Scientist: A tyrosine sits midway along the site on our target, a phasin family protein from Ectothiorhodospiraceae, with a long, largely hydrophobic helical surface running to either side. The binder is a minibinder with two helices.

Target: MMNSDTVNQFQSQIESTIAGPARAYASLVLDHFEQLTNLQLETVKGYTETGLKQTRAALDVKGPSDVQAYVESQQKVAKELGERVKNDVEKVTALNQTFAQNVQKVTQDSAQSVSKATQEGARKATQAAAKTQ

Starting binder: NERIRRRLLRIVFFLFFSPLFALRTLLLTNTIVTITAAEAAASGDEEKEEEAMEAAEKVNKAVVSEVEEQEEEFDPELEKLAEEAE

Predicted complex (target, then binder):
Amino acid sequence: MMNSDTVNQFQSQIESTIAGPARAYASLVLDHFEQLTNLQLETVKGYTETGLKQTRAALDVKGPSDVQAYVESQQKVAKELGERVKNDVEKVTALNQTFAQNVQKVTQDSAQSVSKATQEGARKATQAAAKTQ
Amino acid sequence: NERIRRRLLRIVFFLFFSPLFALRTLLLTNTIVTITAAEAAASGDEEKEEEAMEAAEKVNKAVVSEVEEQEEEFDPELEKLAEEAE
């Protein structure tokens, strides 16, 4: 039977081992979310400015030559907006790869810490059992 | 002229909404998937972590495909409208 001192030490090791990695994962998620959000906000701002400009231009179309000029402008703008989304997807992919690498590192560091804490707990439990014999 | 103007505004309206939907999908899905991946990593489930990251890639590719499909659909509509206006 483990005494109160041994139980408290084991609980403290588990809390430190669990709380540290949980905080690290949470920090990585928050940083990743911030990067995704900033990227999306910049794109939405640009899209909104361009979309409002094109909508106002559509309201000013009065004759056949205006329609032809507007169609050419809108086709160009639509391609530019599509390219912006494609570029953002590429950036998100790169951010996801960095996130996965960082998560893997926290996982590896956590596994090393748990293994060390488990060895210490097993050694102390063996010590305590031998003492009571 | 009113008929053409109405069709033009309808096309512009759909062209404006389609990219906004793609951007919403991109943000929401990648946020959910990265939270899922972090949860899987915290639980030691490497397979679930990899599956979550693969799901994010599939969604990201689907967003690109959706944008390309919208471009292919609306370019001919705009050209037809310009021809009808002459």

Colleague: That is the target's Tyr47. Every structure and binding outcome here is computed, with no measured affinity behind it.

Scientist: What do the binder mutations Leu23Met and Glu49Phe do?

Colleague: Together they are predicted to strengthen binding, giving us a new working design. Met23 keeps leucine's contact with target Thr43 and also reaches Tyr47 and Asp88. Glu49 only grazed target Val103, whereas Phe49 rests against it and Ala100. A flexible chain and a nonpolar ring plausibly cover these surfaces better, though their shares can't be separated.

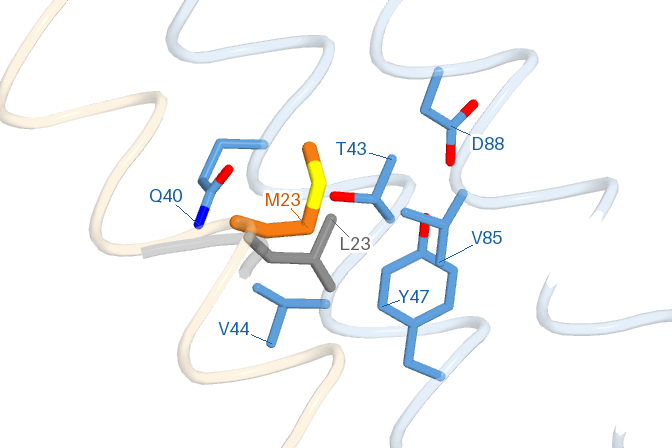
Leu23Met near Thr43, Tyr47 and Asp88, with the old side chain gray, the new one orange and target residues blue. Here and below, any dashes link polar atoms that lie close in one sampled model; a bond that most other predictions lack is treated as absent in the text.

Scientist: What about Ala37Tyr in the first helix?

Colleague: It is predicted to weaken binding sharply, so it is dropped. Tyrosine presses on target Phe99, which alanine hardly reached, while binder Met53 shifts from Phe99 to Ala100. The ring may crowd an occupied spot, though these contacts alone don't explain so large a loss.

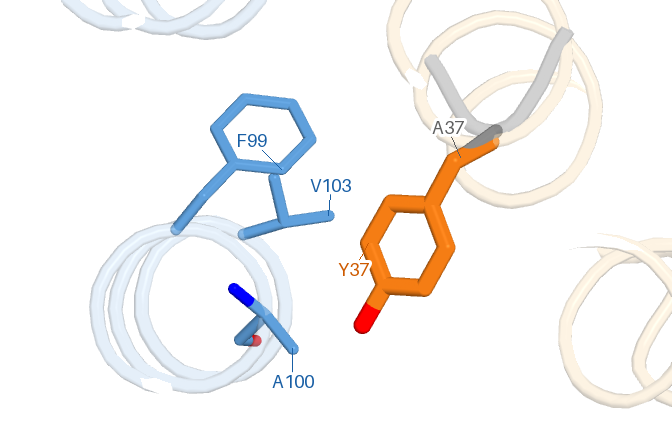
Ala37Tyr beside target Phe99, Ala100 and Val103.

Scientist: And Leu9Ala, Arg24Asn and Phe74Tyr together?

Colleague: Predicted binding holds steady, so the working design stays. Ala9 keeps target Leu59 but loses Ala58, while Asn24 hydrogen-bonds to target Gln40, which arginine only brushed. Neither ring at binder position 74 makes lasting contact.

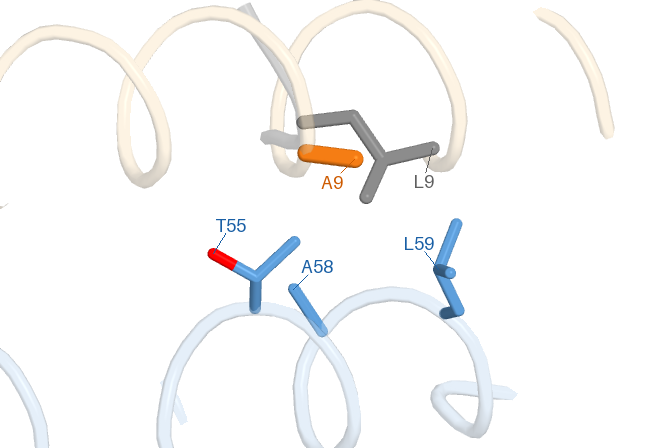
Leu9Ala beside target Ala58 and Leu59.

Scientist: How do Ala42Asn, Ala56Arg and Ala82Ser fare?

Colleague: This variant is predicted to weaken binding and is set aside. Arg56 gains hydrogen bonds to target His32 and Asn96, while Asn42 and Ser82 inherit the alanines' contacts with target Tyr25 and Val71. Polar groups against those hydrophobic neighbours may lose water without compensation, but no single mutation can be blamed.

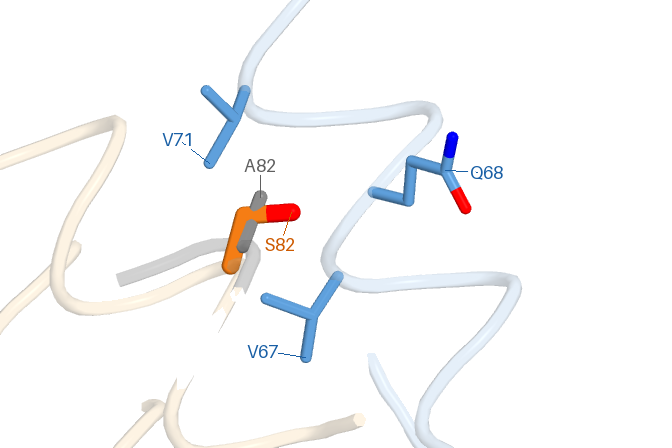
Ala82Ser near target Val67, Gln68 and Val71.

Scientist: What happens with Pro19Val and Ala85Lys?

Colleague: Binding is predicted to stay level, and neither is kept. Valine meets target Tyr47 and Leu81 just as proline did. Lys85 retains target Val67 and adds a hydrogen bond to the Pro64 backbone, but binder Val12 and Leu15 lose some packing.

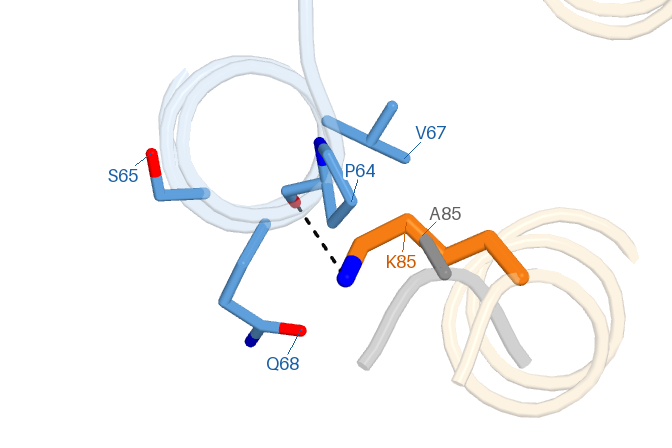
Ala85Lys near target Pro64 and Val67.

Scientist: Does Ala41Gly matter?

Colleague: It makes little predicted difference, so alanine stays. The methyl group's packing on target Tyr25 gives way to a backbone hydrogen bond, perhaps an even trade.

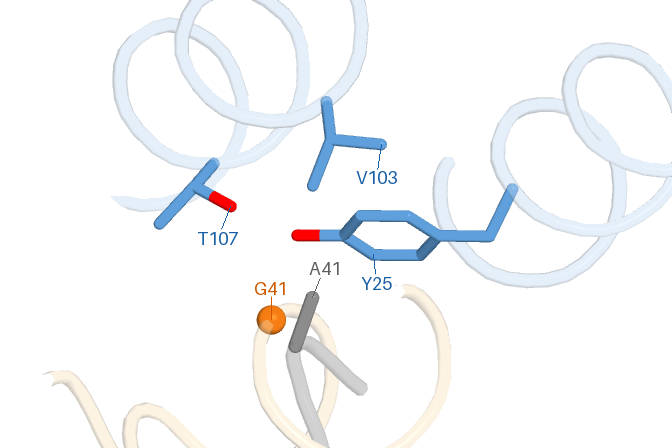
Ala41Gly beside target Tyr25.

Scientist: How about Leu78Trp in the second helix?

Colleague: Predicted binding hardly moves, and leucine remains. Tryptophan adds target Gln75 to the existing Val71 and Gln74 contacts, but binder Leu15 loses Gln74 and binder Ala82 loses Val71. The large ring seems mainly to redistribute packing.

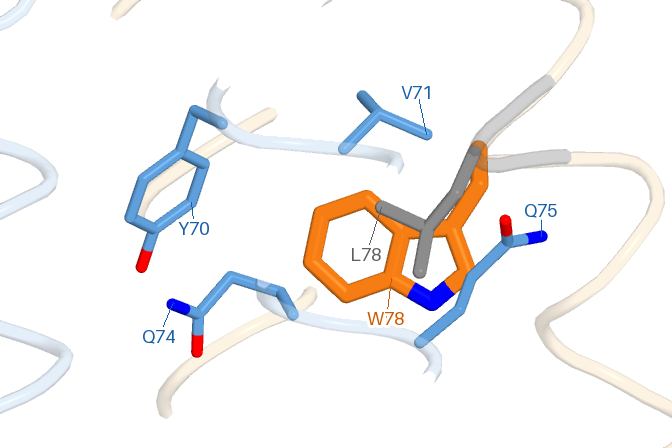
Leu78Trp near target Val71, Gln74 and Gln75.

Scientist: What does Leu27Phe bring?

Colleague: There is no clear change in predicted binding, so it isn't adopted. Phenylalanine extends leucine's reach from target Leu36 and Gln40 to Leu39 and Val92. The contacts don't show why that brings no benefit.

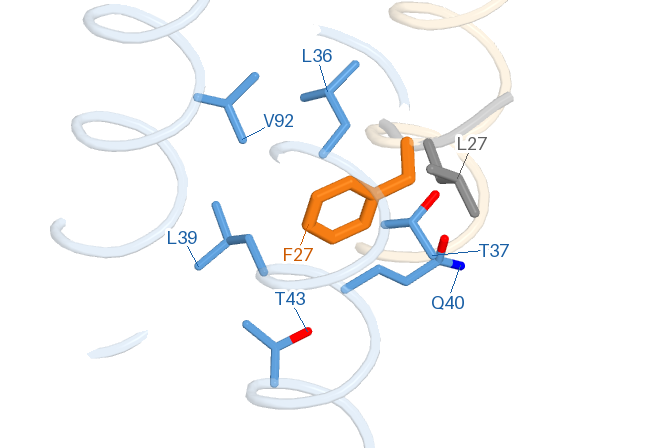
Leu27Phe among target Leu36, Leu39, Gln40 and Val92.

Scientist: And the isomer swap Leu20Ile?

Colleague: The two are expected to bind similarly, and we keep leucine. Both lie against target Val44 and Tyr47, with isoleucine also touching Thr48. Either hydrophobic shape appears to fit.

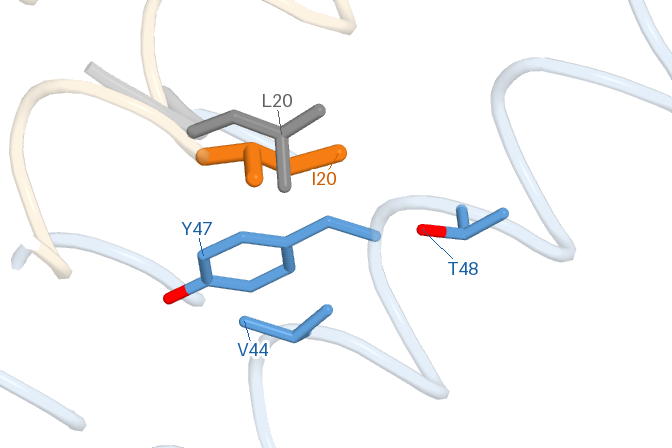
Leu20Ile beside target Val44, Tyr47 and Thr48.

Scientist: What comes of Val12Thr, Leu15Arg and Ala82Leu?

Colleague: The set is predicted to strengthen binding and enters the working design. Val12 rested on target Gln54, Thr55 and Tyr70; threonine, similar in shape, keeps Gln54 and hydrogen-bonds to Tyr70 and Gln74. Arg15 adds a hydrogen bond to leucine's packing on Gln74 and reaches target Ala78. Leu82 trades target Val71 for Val67 and Gln68. Pairing the target's polar groups may help, but the credit belongs to the set.

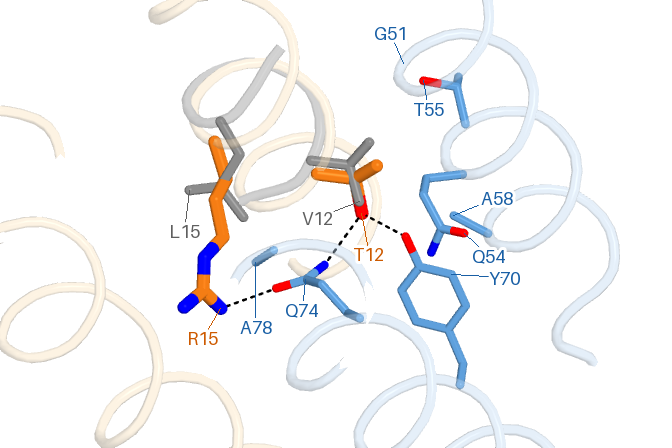
Val12Thr and Leu15Arg near target Gln54, Tyr70, Gln74 and Ala78.

Scientist: From there, what about Leu27Lys, Glu71Phe and Ala85Leu?

Colleague: Predicted binding is about the same, so none carries forward. Lys27 leaves target Leu36 and Leu39 for Phe33 and hydrogen bonds with Thr37 and Gln40. Phe71 covers target Ala78, Leu81 and Gly82, where glutamate only skimmed Lys79, and Leu85 keeps alanine's contact with target Val67. Binder Thr12 loses its Tyr70 bond and Arg15 loses packing, possibly offsetting the gains.

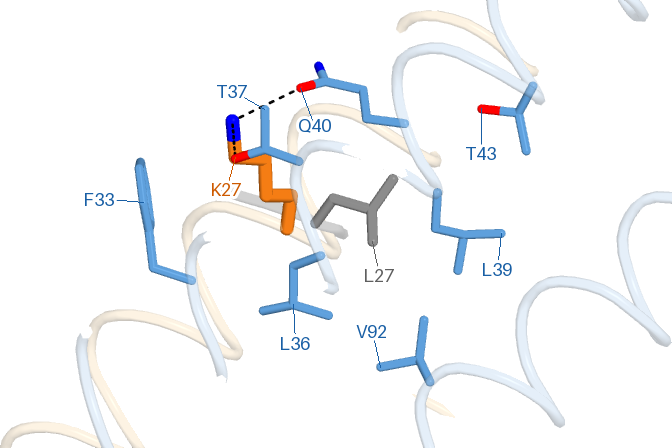
Leu27Lys near target Phe33, Leu36, Thr37 and Gln40.

Scientist: How does Thr31Arg do alone?

Colleague: It is predicted to strengthen binding, and the working design takes it up. Threonine touched just target Phe33. Arginine lies along Phe33 and Leu36 and hydrogen-bonds to Thr37 and Gln40. Its long carbon chain likely suits the hydrophobic patch while its charged tip satisfies the polar groups beyond.

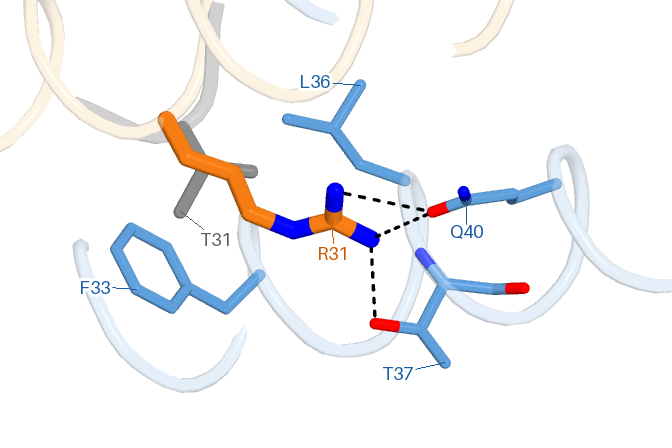
Thr31Arg beside target Phe33, Leu36, Thr37 and Gln40.

Scientist: With that in place, what of Leu9Ala and Leu27Phe?

Colleague: They leave predicted binding essentially unchanged and aren't retained. Ala9 gives up target Ala58, which binder Leu8 picks up. Phe27 adds target Leu39, Thr43 and Val92, while binder Thr12 and Arg15 lose some contacts.

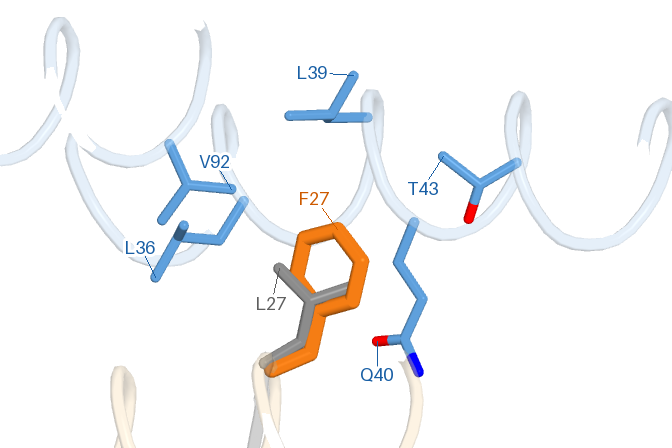
Leu27Phe near target Leu36, Leu39, Thr43 and Val92.

Scientist: And Leu9Ala paired with Phe74Tyr?

Colleague: The prediction shows no real shift in binding, so the working design stands. Binder Leu8 again covers target Ala58, which may cushion the shorter side chain, and Tyr74, like phenylalanine, finds no steady partner.

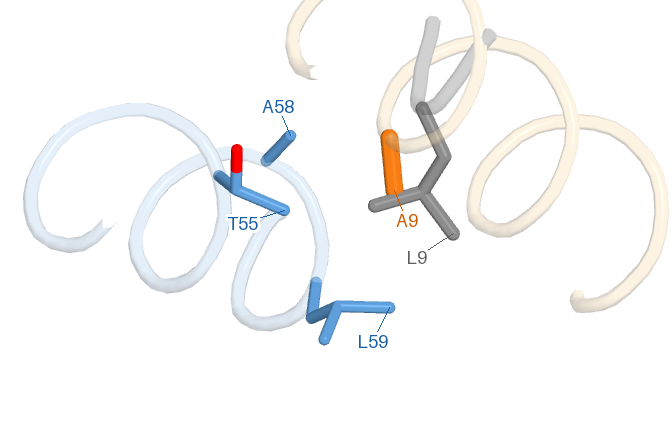
Leu9Ala near target Thr55, Ala58 and Leu59.

Scientist: Suppose Pro19Val accompanies Leu27Phe?

Colleague: Modelled binding is comparable, and both are left out. Val19 adds target Leu81 to Tyr47, and Phe27 adds Leu39 and Val92. However, binder Thr12, Arg15 and Phe16 lose contacts with target Gln74, which may cancel the extra packing.

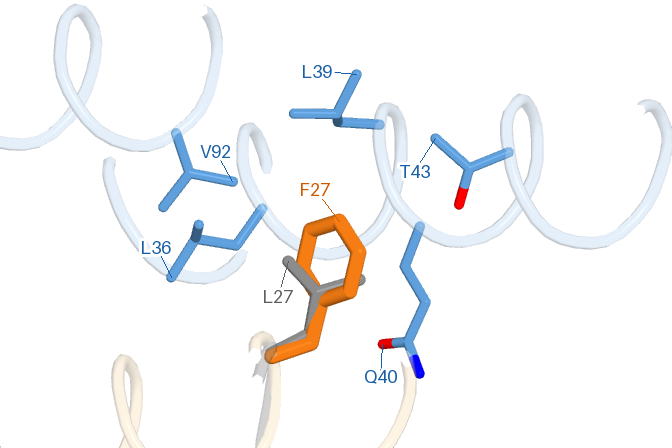
Leu27Phe beside target Leu39, Gln40 and Val92.

Scientist: What does removing a charge with Glu46Gln do?

Colleague: Its predicted effect on binding is neutral, so glutamate stays. Glutamine hydrogen-bonds to target Gln104, where glutamate had no stable contact, but binder Val64 and Val67 lose packing. A bond at the edge probably competes with water and adds little.

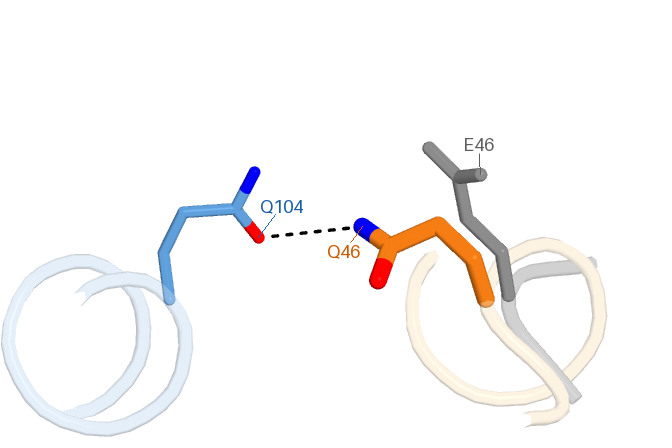
Glu46Gln beside target Gln104.

Scientist: How about Ala56Leu, Asn60Ser and Asp75Asn?

Colleague: Binding is expected to be much as before, and we keep none. Leu56 settles on target Asn96, which alanine scarcely met, while the shorter Ser60 loosens asparagine's contact with target Val89. Asn75 touches target Gln75 as aspartate did, and binder Arg15 trades its Gln74 bond for one to the target's Ala78 backbone.

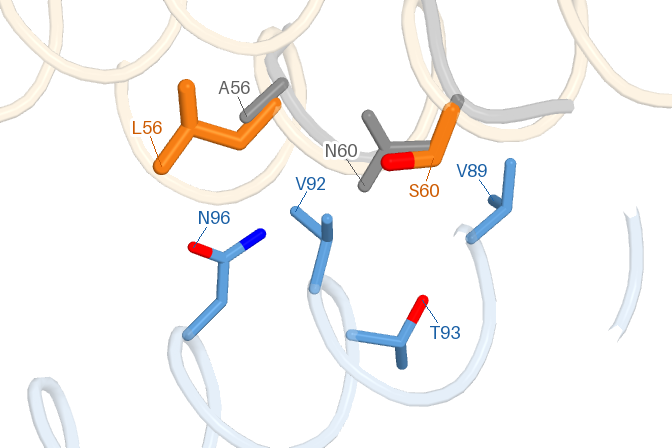
Asn60Ser and Ala56Leu near target Val89, Val92, Thr93 and Asn96.

Scientist: And Thr34Gly with Asp75Asn?

Colleague: Predicted binding is undisturbed, and the working design remains. Threonine nestled among target Val29, His32, Phe33 and Phe99, whereas glycine just brushes Val29 and Phe99. Asn75 preserves the contact with target Gln75.

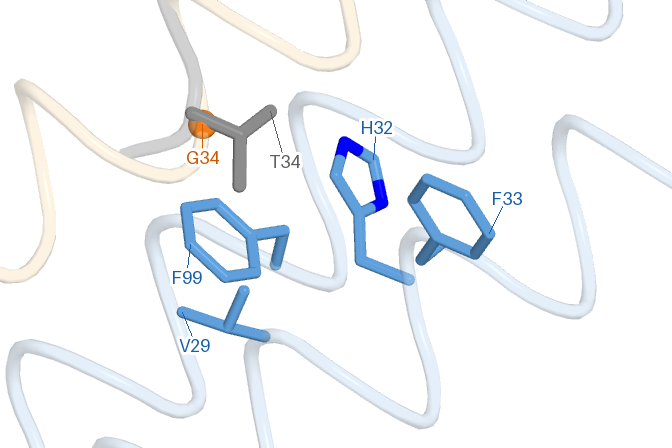
Thr34Gly among target Val29, His32, Phe33 and Phe99.

Scientist: What does Thr34Gly do by itself?

Colleague: It too leaves predicted binding level and isn't kept, so Asp75Asn apparently masked no penalty. The same packing disappears, while binder Asn30 gains target Val92. The contacts don't fully explain this tolerance.

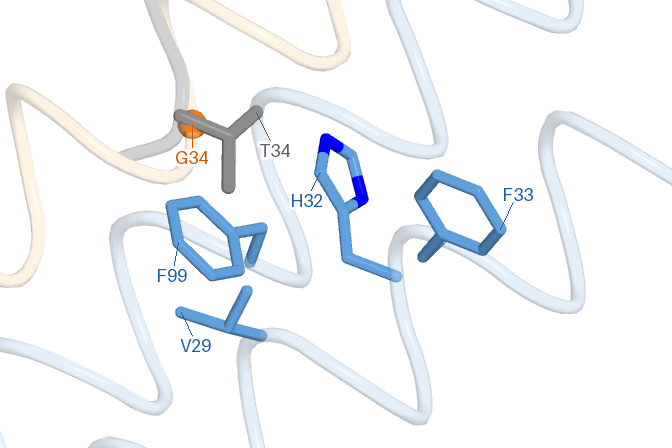
Thr34Gly near target Val29 and Phe99.

Scientist: Which design comes out best overall?

Colleague: The one carrying Val12Thr, Leu15Arg, Leu23Met, Thr31Arg, Glu49Phe and Ala82Leu. It is predicted to bind far more strongly than the start, with a confidently modelled interface.

Final binder: NERIRRRLLRITFFRFFSPLFAMRTLLLTNRIVTITAAEAAASGDEEKFEEAMEAAEKVNKAVVSEVEEQEEEFDPELEKLLEEAE

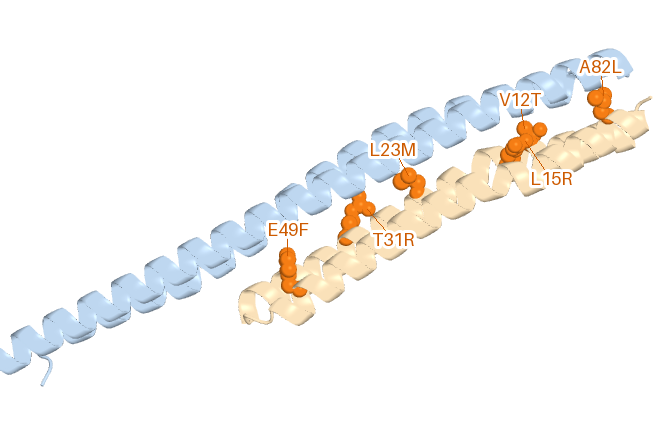
The final complex, with the target pale blue, the binder pale orange and side chains that differ from the start as orange spheres.

Scientist: So what does this target want from a binder?

Colleague: The predictions favor a long hydrophobic face with polar groups placed where the target can answer them. Binder Phe16 meets target Val77 and Leu81; Pro19, Leu20 and Met23 surround target Tyr47; and Leu26 and Val64 cover target Val89. Binder Glu68 keeps a salt bridge with target Lys86.

The clearest single preference is arginine at binder position 31, spanning the target's hydrophobic Phe33 and Leu36 and polar Thr37 and Gln40. Thr12 and Arg15, bonding around target Tyr70 and Gln74, are favored as a set with Leu82. Likewise, flexible Met23 is favored together with aromatic Phe49, which covers target Ala100 and Val103.

Binder positions 9, 19, 20, 27, 34, 41 and 78 tolerate the replacements tried, and extra contacts there bring no clear predicted gain. The predictions argue for keeping binder position 37 small rather than placing tyrosine against target Phe99, and against combining Asn42, Arg56 and Ser82.